Tuning an antibody against a Leclercia DUF6950 protein

The starting design is an antibody Fv that sits across a mostly looped surface of a DUF6950 domain-containing protein from Leclercia. All structures and binding effects here are computed rather than measured, and may be mistaken.

Target: MRNNIIKIHNIAQECISTEFLLGQNDCNILVLKIIDQLCGTAYTDLAMGKYKTIKAGQKLFTKHELGSLADICKKHGVQVDQPVFGDIMVNGIHGSVVLDGKYIALNADSTGFNLAVLPWLHDWTFYRITPDAGTAGGE

Starting design: VH: DVQLQESGPSLVKPSQTLSLTCSVTGDSITRVQNSWIRKFPGNRLEYMGYVAFYGSVSYNPSLKSRISITRDTSKNQYYLDLNSVTTEDTATYYCANGISSYWGQGTLVTVSA VL: DIVLTQSPATLSVTPGNSVSLSCRASQSVNRNLHWYQQKSHESPRLLIKFASTLHSGIPSRFSGSGSGTDFTLSINSVETEDFGMYFCQQSNSKHKTFGGGTKLEIK

This is the structural model for those sequences.
């Protein structure tokens, strides 16, 4: 749990410090890194560096039976009404992670990411990821 | 190893259209934003506009009526068209990608009769 | 337009000394502020991105700080290859703007 908090912060810091680059530093890669960290999966191995267009990314996700970001989140977690740190948030093809009252938002010119105040808009759905092979029940 | 290269005429007559090509090697132009920037005599830089990774454009408001930026993803090229040029459009024109992380070498375009 | 004011316009320095260059924005640009170096007859080179992140391949003697409206580029122990023009640029809006530049010169 505490190690995952530090790792999520590190993933977020890397994202906001790196230029947008489709297939390397985009909202898909951000979400997949978080899921891999929480669940011990290897989705980034399937996706990182493997697509250069939005269409190619969608085809790649279909090829590997990943579906949408929402589908991956439903496979590894549950929808929640009250987001907390580390929850994944989805709006169509857009994805991000909940931090301490903030989230990672694409810049207005789409060249990078910033921390923004967490929106309370209906258009976002929040998912709490449950570990599957790692720290589940470490309680 | 992203490399950008501007090409086009070095001399354009007033009222004509300035047309430039940026050829990109080393990565696809669909992965990042691609932009045009110019440097006037006297070391002033002006951001002219960009085409986003998903294909939409944004232009400097002062140029909006005269500027067009397009791309051809199959050639990995993007283009600047600047209409109705005047001598005040004389500048070195650069293409750049990302947050302007990589720049072409620049091409001087002179507008004169 | 977001106006970026760079100061001083010219900065004379003896190699080995350290300097700081200022960029002030007319309104908050968050951390969307980038620094470029341009030497004579060369294209601009990105030094610092997102206010404080050193771009790949740039020497560690360069650093950036600030957020919002006030930003600083620092060069620790200036080397002879560092002389030239320095520009800041904001990408907080779709209408991106540059500062007027600071000339770093020997002496």

Antibody residues carry H: or L: for the heavy or light chain, and unprefixed residues belong to the target. Numbering is sequential along each chain, not a standard antibody scheme.

The first heavy-chain loop lies along Leu21, Leu22 and Lys52, while H:Phe53 nestles among Phe20, Leu22, Ile54 and Ser110. Both chains reach the acidic Glu19 and Asp109. Each variant is made from the working design, the best so far, and compared with it.

Is predicted binding enhanced by H:Tyr54Leu? This tyrosine, in the second heavy-chain loop, only grazes Ile54 and Ser110.

Result: No, diminished. The variant cannot be placed reliably on the target, and the tyrosine's light contacts do not explain why.

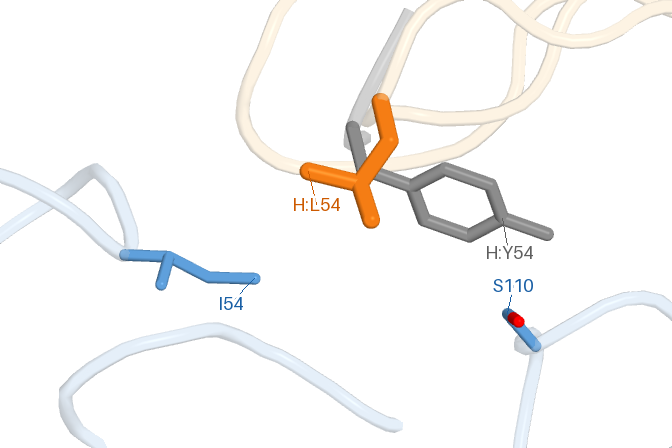
H:Tyr54Leu beside Ile54 and Ser110, with the old side chain gray, the new one orange and target residues blue. Dashes in these pictures mark polar contacts in a single prediction; the text counts only contacts that most of the models share.

Good or bad for binding: H:Gly98Asp with H:Ser101Phe? In the third heavy-chain loop, the glycine brushes Glu19 and Thr111, and the serine hydrogen-bonds to Glu19.

Result: Bad, as modelled, with no dependable pose. Adding an acid near Glu19 and removing a hydrogen-bond partner could each be responsible.

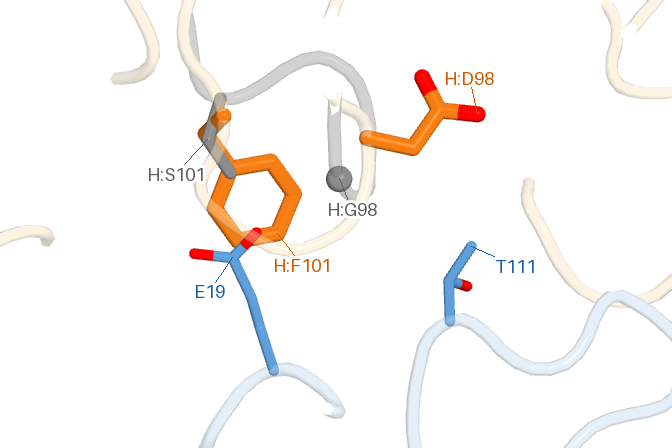
H:Gly98Asp and H:Ser101Phe near Glu19 and Thr111, laid onto the earlier design's pose.

What does L:Phe50Leu do to binding? This ring, in the second light-chain loop, rests against Ser17, Thr18, Glu19 and Gly112.

Result: It enhances predicted binding and enters the working design. Leucine keeps only Ser17 and Thr18, but neighboring L:Lys49 now packs against its salt-bridge partner Glu19. The smaller side chain may make room for that.

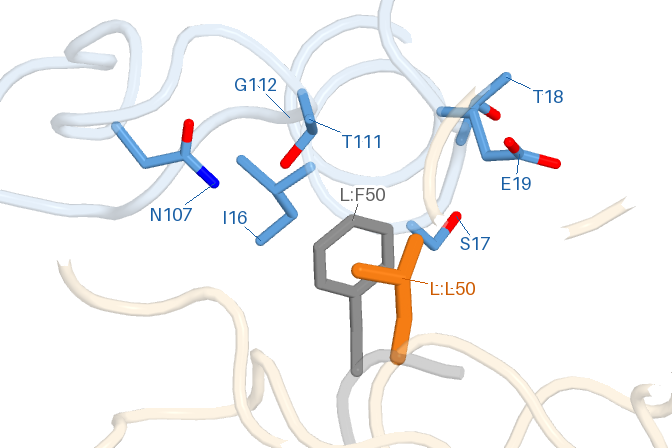
L:Phe50Leu beside Ser17, Thr18, Glu19 and Gly112.

Is binding enhanced by combining H:Val32Arg, H:Phe53Tyr and L:Lys94Arg? The valine touches Leu21, the phenylalanine occupies the patch around Phe20 and Leu22, and the lysine leans on Ala108.

Result: Yes, enhanced in the prediction, and all three are carried forward. H:Arg32 keeps Leu21 and forms a salt bridge with Glu19, which L:Lys49 releases. H:Tyr53 retains the ring's contacts, L:Arg94 only skims Ala108, and L:Thr53 gains a hydrogen bond to the Ser17 backbone. Arginine's long stem and charged tip suit a leucine beside an acid, though no substitution can be credited alone.

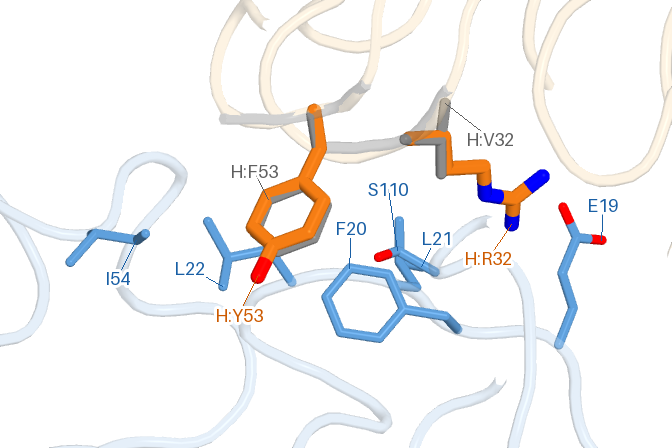
H:Phe53Tyr and H:Val32Arg among Glu19, Phe20, Leu21, Leu22, Ile54 and Ser110.

Good or bad: H:Thr30Asp, L:Asn30Ser and L:Ser91Asn together? The threonine hydrogen-bonds to the Lys52 backbone and touches Thr53. L:Asn30 lies loosely by Asn114 and Leu115, and L:Ser91 by Asn107, Asp109 and Thr111.

Result: Very bad for predicted binding, and no reliable pose emerges. Losing the threonine's bond is a plausible cause, but the other substitutions may contribute.

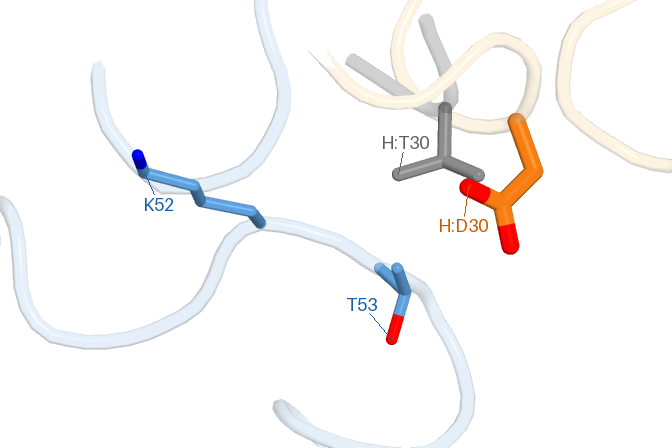
H:Thr30Asp next to Lys52 and Thr53.

What does H:Asp27Leu do? This aspartate began in a salt bridge with Lys52, but now only brushes it and Leu21.

Result: It leaves predicted binding about unchanged and is not kept. Leucine packs against Leu21 and L:Arg94 bonds to the Ala108 backbone, while contacts with Ser17, Thr18 and Thr111 slip. Gains and losses may cancel.

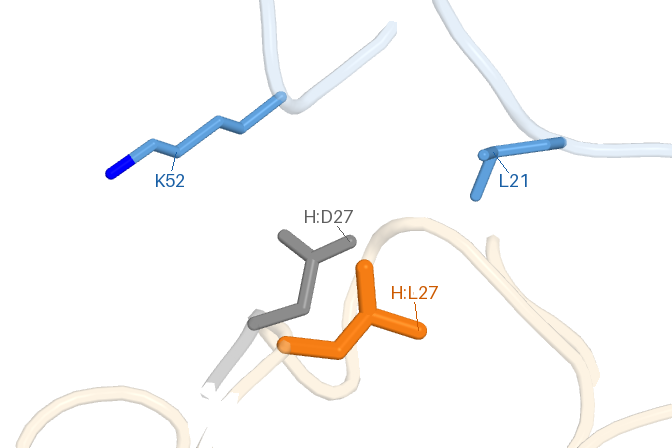
H:Asp27Leu near Leu21 and Lys52.

Is binding enhanced by H:Arg31Thr, H:Arg32Gln and L:Leu50Val? H:Arg31 lies against Leu21, Leu22 and Lys52, bonding to the Leu22 backbone through both its main chain and side chain. H:Arg32 holds Glu19 and Leu21, and the leucine covers Ser17 and Thr18.

Result: No, the prediction is sharply diminished, with no trustworthy placement. All three side chains shrink and two positive charges disappear, probably removing too much support at once.

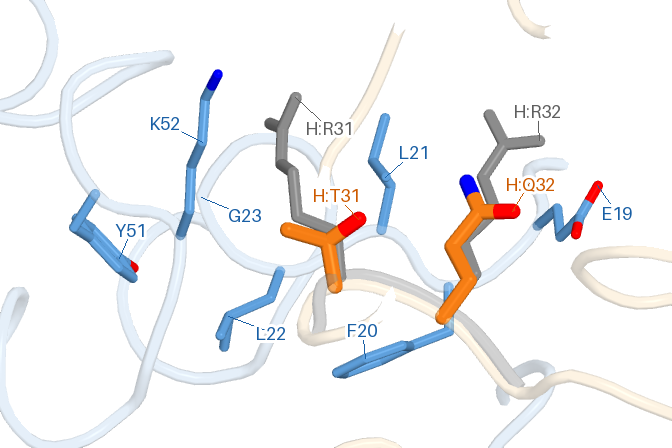
H:Arg31Thr and H:Arg32Gln near Glu19, Leu21, Leu22 and Lys52, laid onto the earlier design's pose.

Good or bad: H:Arg32Val, H:Tyr53His and L:Ser91Leu? The arginine pairs with Glu19, the tyrosine covers the Phe20 patch, and the serine sits lightly by Asp109 and its neighbors.

Result: Very bad in the model, which finds no convincing pose. Valine was workable in the starting design, so its return may not be the whole story. Histidine may suit the greasy patch poorly, or leucine may crowd a polar spot.

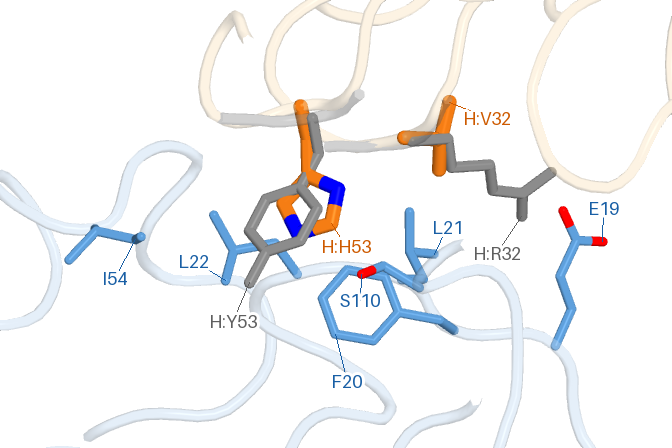
H:Tyr53His and H:Arg32Val near Glu19, Phe20, Leu21 and Leu22, laid onto the earlier design's pose.

What does the reversal L:Leu50Phe do? The leucine currently touches Ser17 and Thr18.

Result: It enhances predicted binding, and phenylalanine rejoins the working design. The ring regains Glu19 and Gly112, although H:Arg32 packs less against Glu19 and L:Thr53 loses its Ser17 bond. The preference has flipped, so context apparently matters: with H:Arg32 supplying the salt bridge, making room for L:Lys49 may no longer pay.

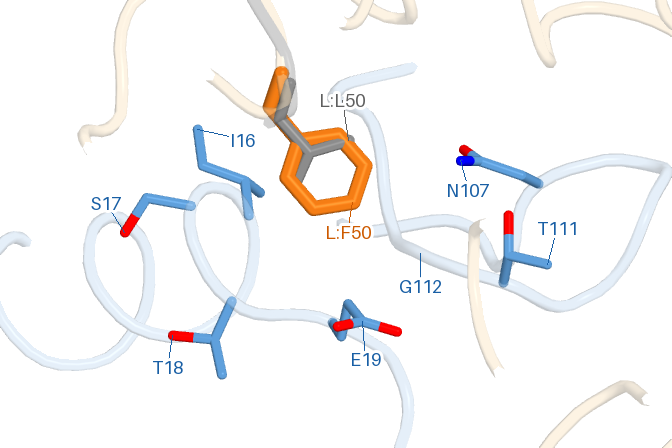
L:Leu50Phe beside Ser17, Thr18, Glu19 and Gly112.

Is binding enhanced by L:Phe50Gln? The ring spans Ser17 through Glu19, plus Gly112.

Result: No, it is predicted to be diminished. Glutamine merely grazes Asn107 and Asn114, and the salt bridge between H:Arg32 and Glu19 is lost. This position seems to need a sizeable nonpolar side chain.

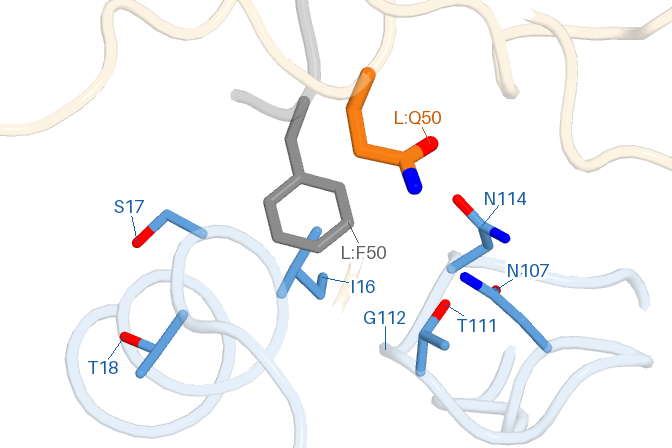
L:Phe50Gln near Ser17, Thr18, Asn107 and Asn114.

Good or bad: H:Ile99Phe with L:Arg94Tyr? The isoleucine packs against Glu19 and Thr111 and bonds to Glu19 through its main chain. The arginine now hydrogen-bonds to the Ala108 backbone.

Result: Very bad, as computed. H:Phe99 keeps the packing but loses the bond, while L:Tyr94 keeps its bond and adds packing with Ala108 and Asp109. Farther off, H:Thr30 releases Lys52 and Thr53, and H:Arg31 loses its main-chain bond to Leu22 and nears the like-charged Lys52. The added bulk may shift the whole antibody.

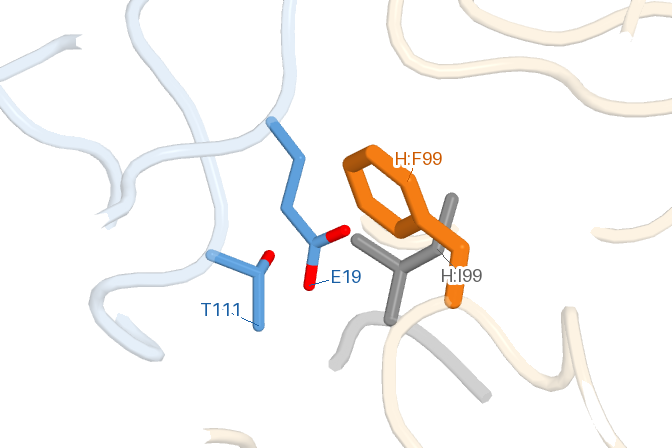
H:Ile99Phe against Glu19 and Thr111.

What do H:Arg31Ile, L:Asn32Arg and L:Ser93Thr do together? The arginine grips the Leu22 backbone, the asparagine hydrogen-bonds to Asn107 and Asn114, and the serine hardly reaches Asp109.

Result: They greatly impair predicted binding, leaving the pose uncertain. Isoleucine's side chain cannot hydrogen-bond, and arginine may be too long for the asparagine's place. Either could explain the drop.

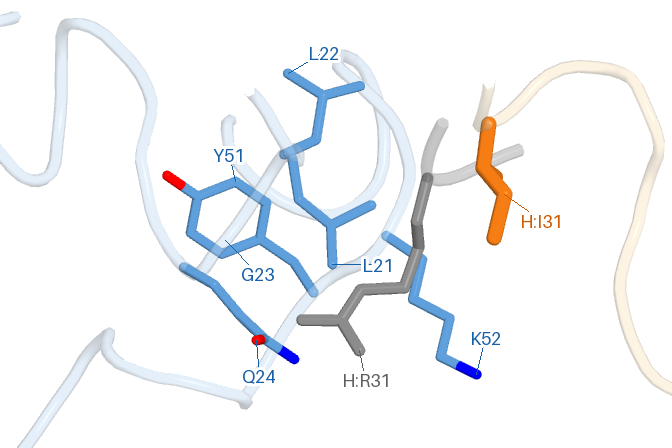
H:Arg31Ile near Leu21, Leu22 and Lys52.

Is binding enhanced by H:Tyr54Trp with L:Thr53Ser? The tyrosine skims Ile54 and Ser110, and the threonine skims Ser17.

Result: No, modelled binding is diminished. Serine stays as loose as threonine, and tryptophan packs against Ser110. However, H:Thr30 loses both partners and H:Arg31 its main-chain bond to Leu22, suggesting that the bigger ring displaces their loop.

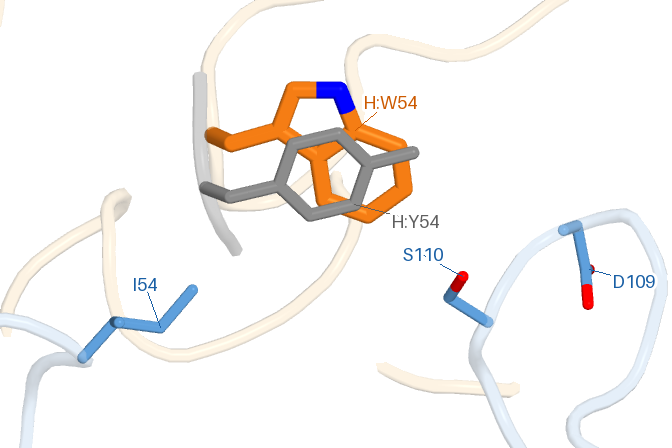
H:Tyr54Trp near Ile54, Asp109 and Ser110.

Good or bad: L:Lys96Asp? This lysine, in the third light-chain loop, lies against Asp109 and forms a salt bridge with it.

Result: Neither good nor bad in the prediction, so lysine stays. Two acids now sit close together and H:Gln33 loses its bond to the Asp109 backbone. These contacts do not explain the tolerance, but the salt bridge appears dispensable.

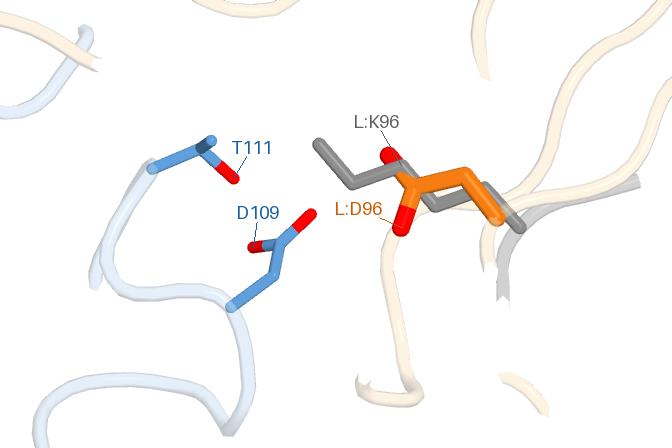
L:Lys96Asp near Asp109 and Thr111.

What does H:Tyr54Trp do alone? Again, the tyrosine has only faint contact with Ile54 and Ser110.

Result: It greatly impairs predicted binding. Tryptophan gains Ser110, and H:Arg31 finds a bond to the Lys52 backbone, but the same H:Thr30 and H:Arg31 contacts vanish, so tryptophan alone suffices to disturb them. Since leucine also fared worse, tyrosine's particular shape may help seat the neighboring loop.

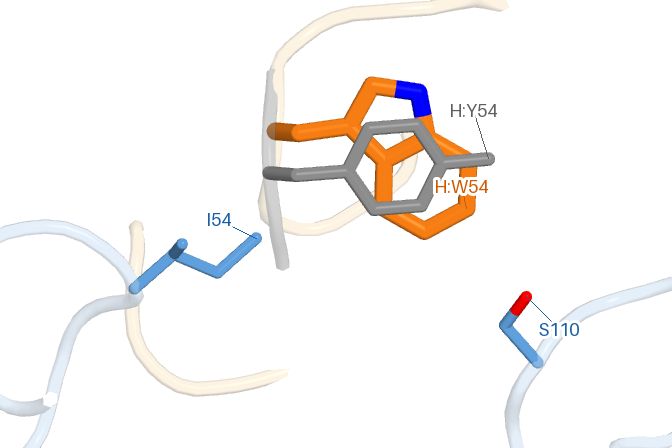
H:Tyr54Trp beside Ile54 and Ser110.

Is binding enhanced by H:Tyr50Ser with L:Thr53Val? The tyrosine presses against Asp109, and the threonine just reaches Ser17.

Result: Yes, enhanced as modelled, and both are kept. Serine makes no lasting target contact, but H:Gln33 gains a hydrogen bond to the Asp109 side chain. Valine packs against Ser17, and L:Arg31 bonds to the Ile16 backbone. Removing the ring may give glutamine better access, though the two effects cannot be separated.

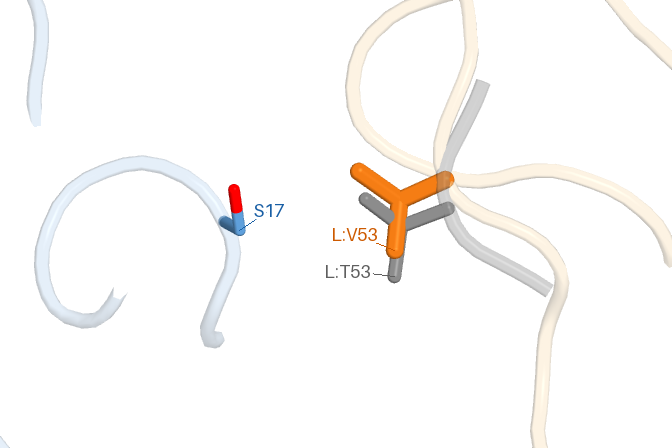
L:Thr53Val beside Ser17.

This variant is the best overall, with a confidently modelled interface and far better predicted binding than the start. It carries H:Val32Arg, H:Tyr50Ser, H:Phe53Tyr, L:Thr53Val and L:Lys94Arg.

Final design: VH: DVQLQESGPSLVKPSQTLSLTCSVTGDSITRRQNSWIRKFPGNRLEYMGSVAYYGSVSYNPSLKSRISITRDTSKNQYYLDLNSVTTEDTATYYCANGISSYWGQGTLVTVSA VL: DIVLTQSPATLSVTPGNSVSLSCRASQSVNRNLHWYQQKSHESPRLLIKFASVLHSGIPSRFSGSGSGTDFTLSINSVETEDFGMYFCQQSNSRHKTFGGGTKLEIK

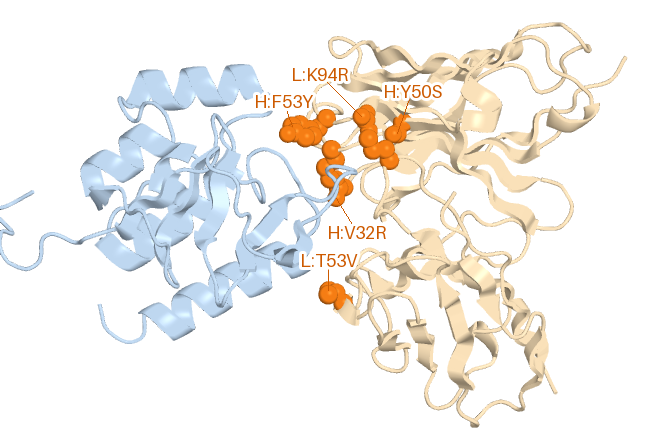
The final complex, with the target pale blue, the binder pale orange and side chains that differ from the start as orange spheres.

For this target, the predictions favor H:Thr30 and H:Arg31 hydrogen-bonding to the Lys52 and Leu22 backbones, with tyrosine or phenylalanine at H:53 covering the Phe20 patch. Around Glu19, they favor the positive charge of H:Arg32, the packing of H:Ile99, the hydroxyl of H:Ser101 and, in this setting, phenylalanine at L:50. Neutral amides complete the interface, with H:Gln33 at Asp109 and L:Asn32 at Asn107 and Asn114. A small H:50 paired with a nonpolar L:53 is also favored, while the charges at H:27 and L:96 appear to matter little. Several of these preferences rest on grouped substitutions and remain tentative.

The predictions discourage glutamine at L:50, leucine or tryptophan in place of H:Tyr54, and extra bulk that gains a local contact while loosening the first heavy-chain loop's hold on the target backbone.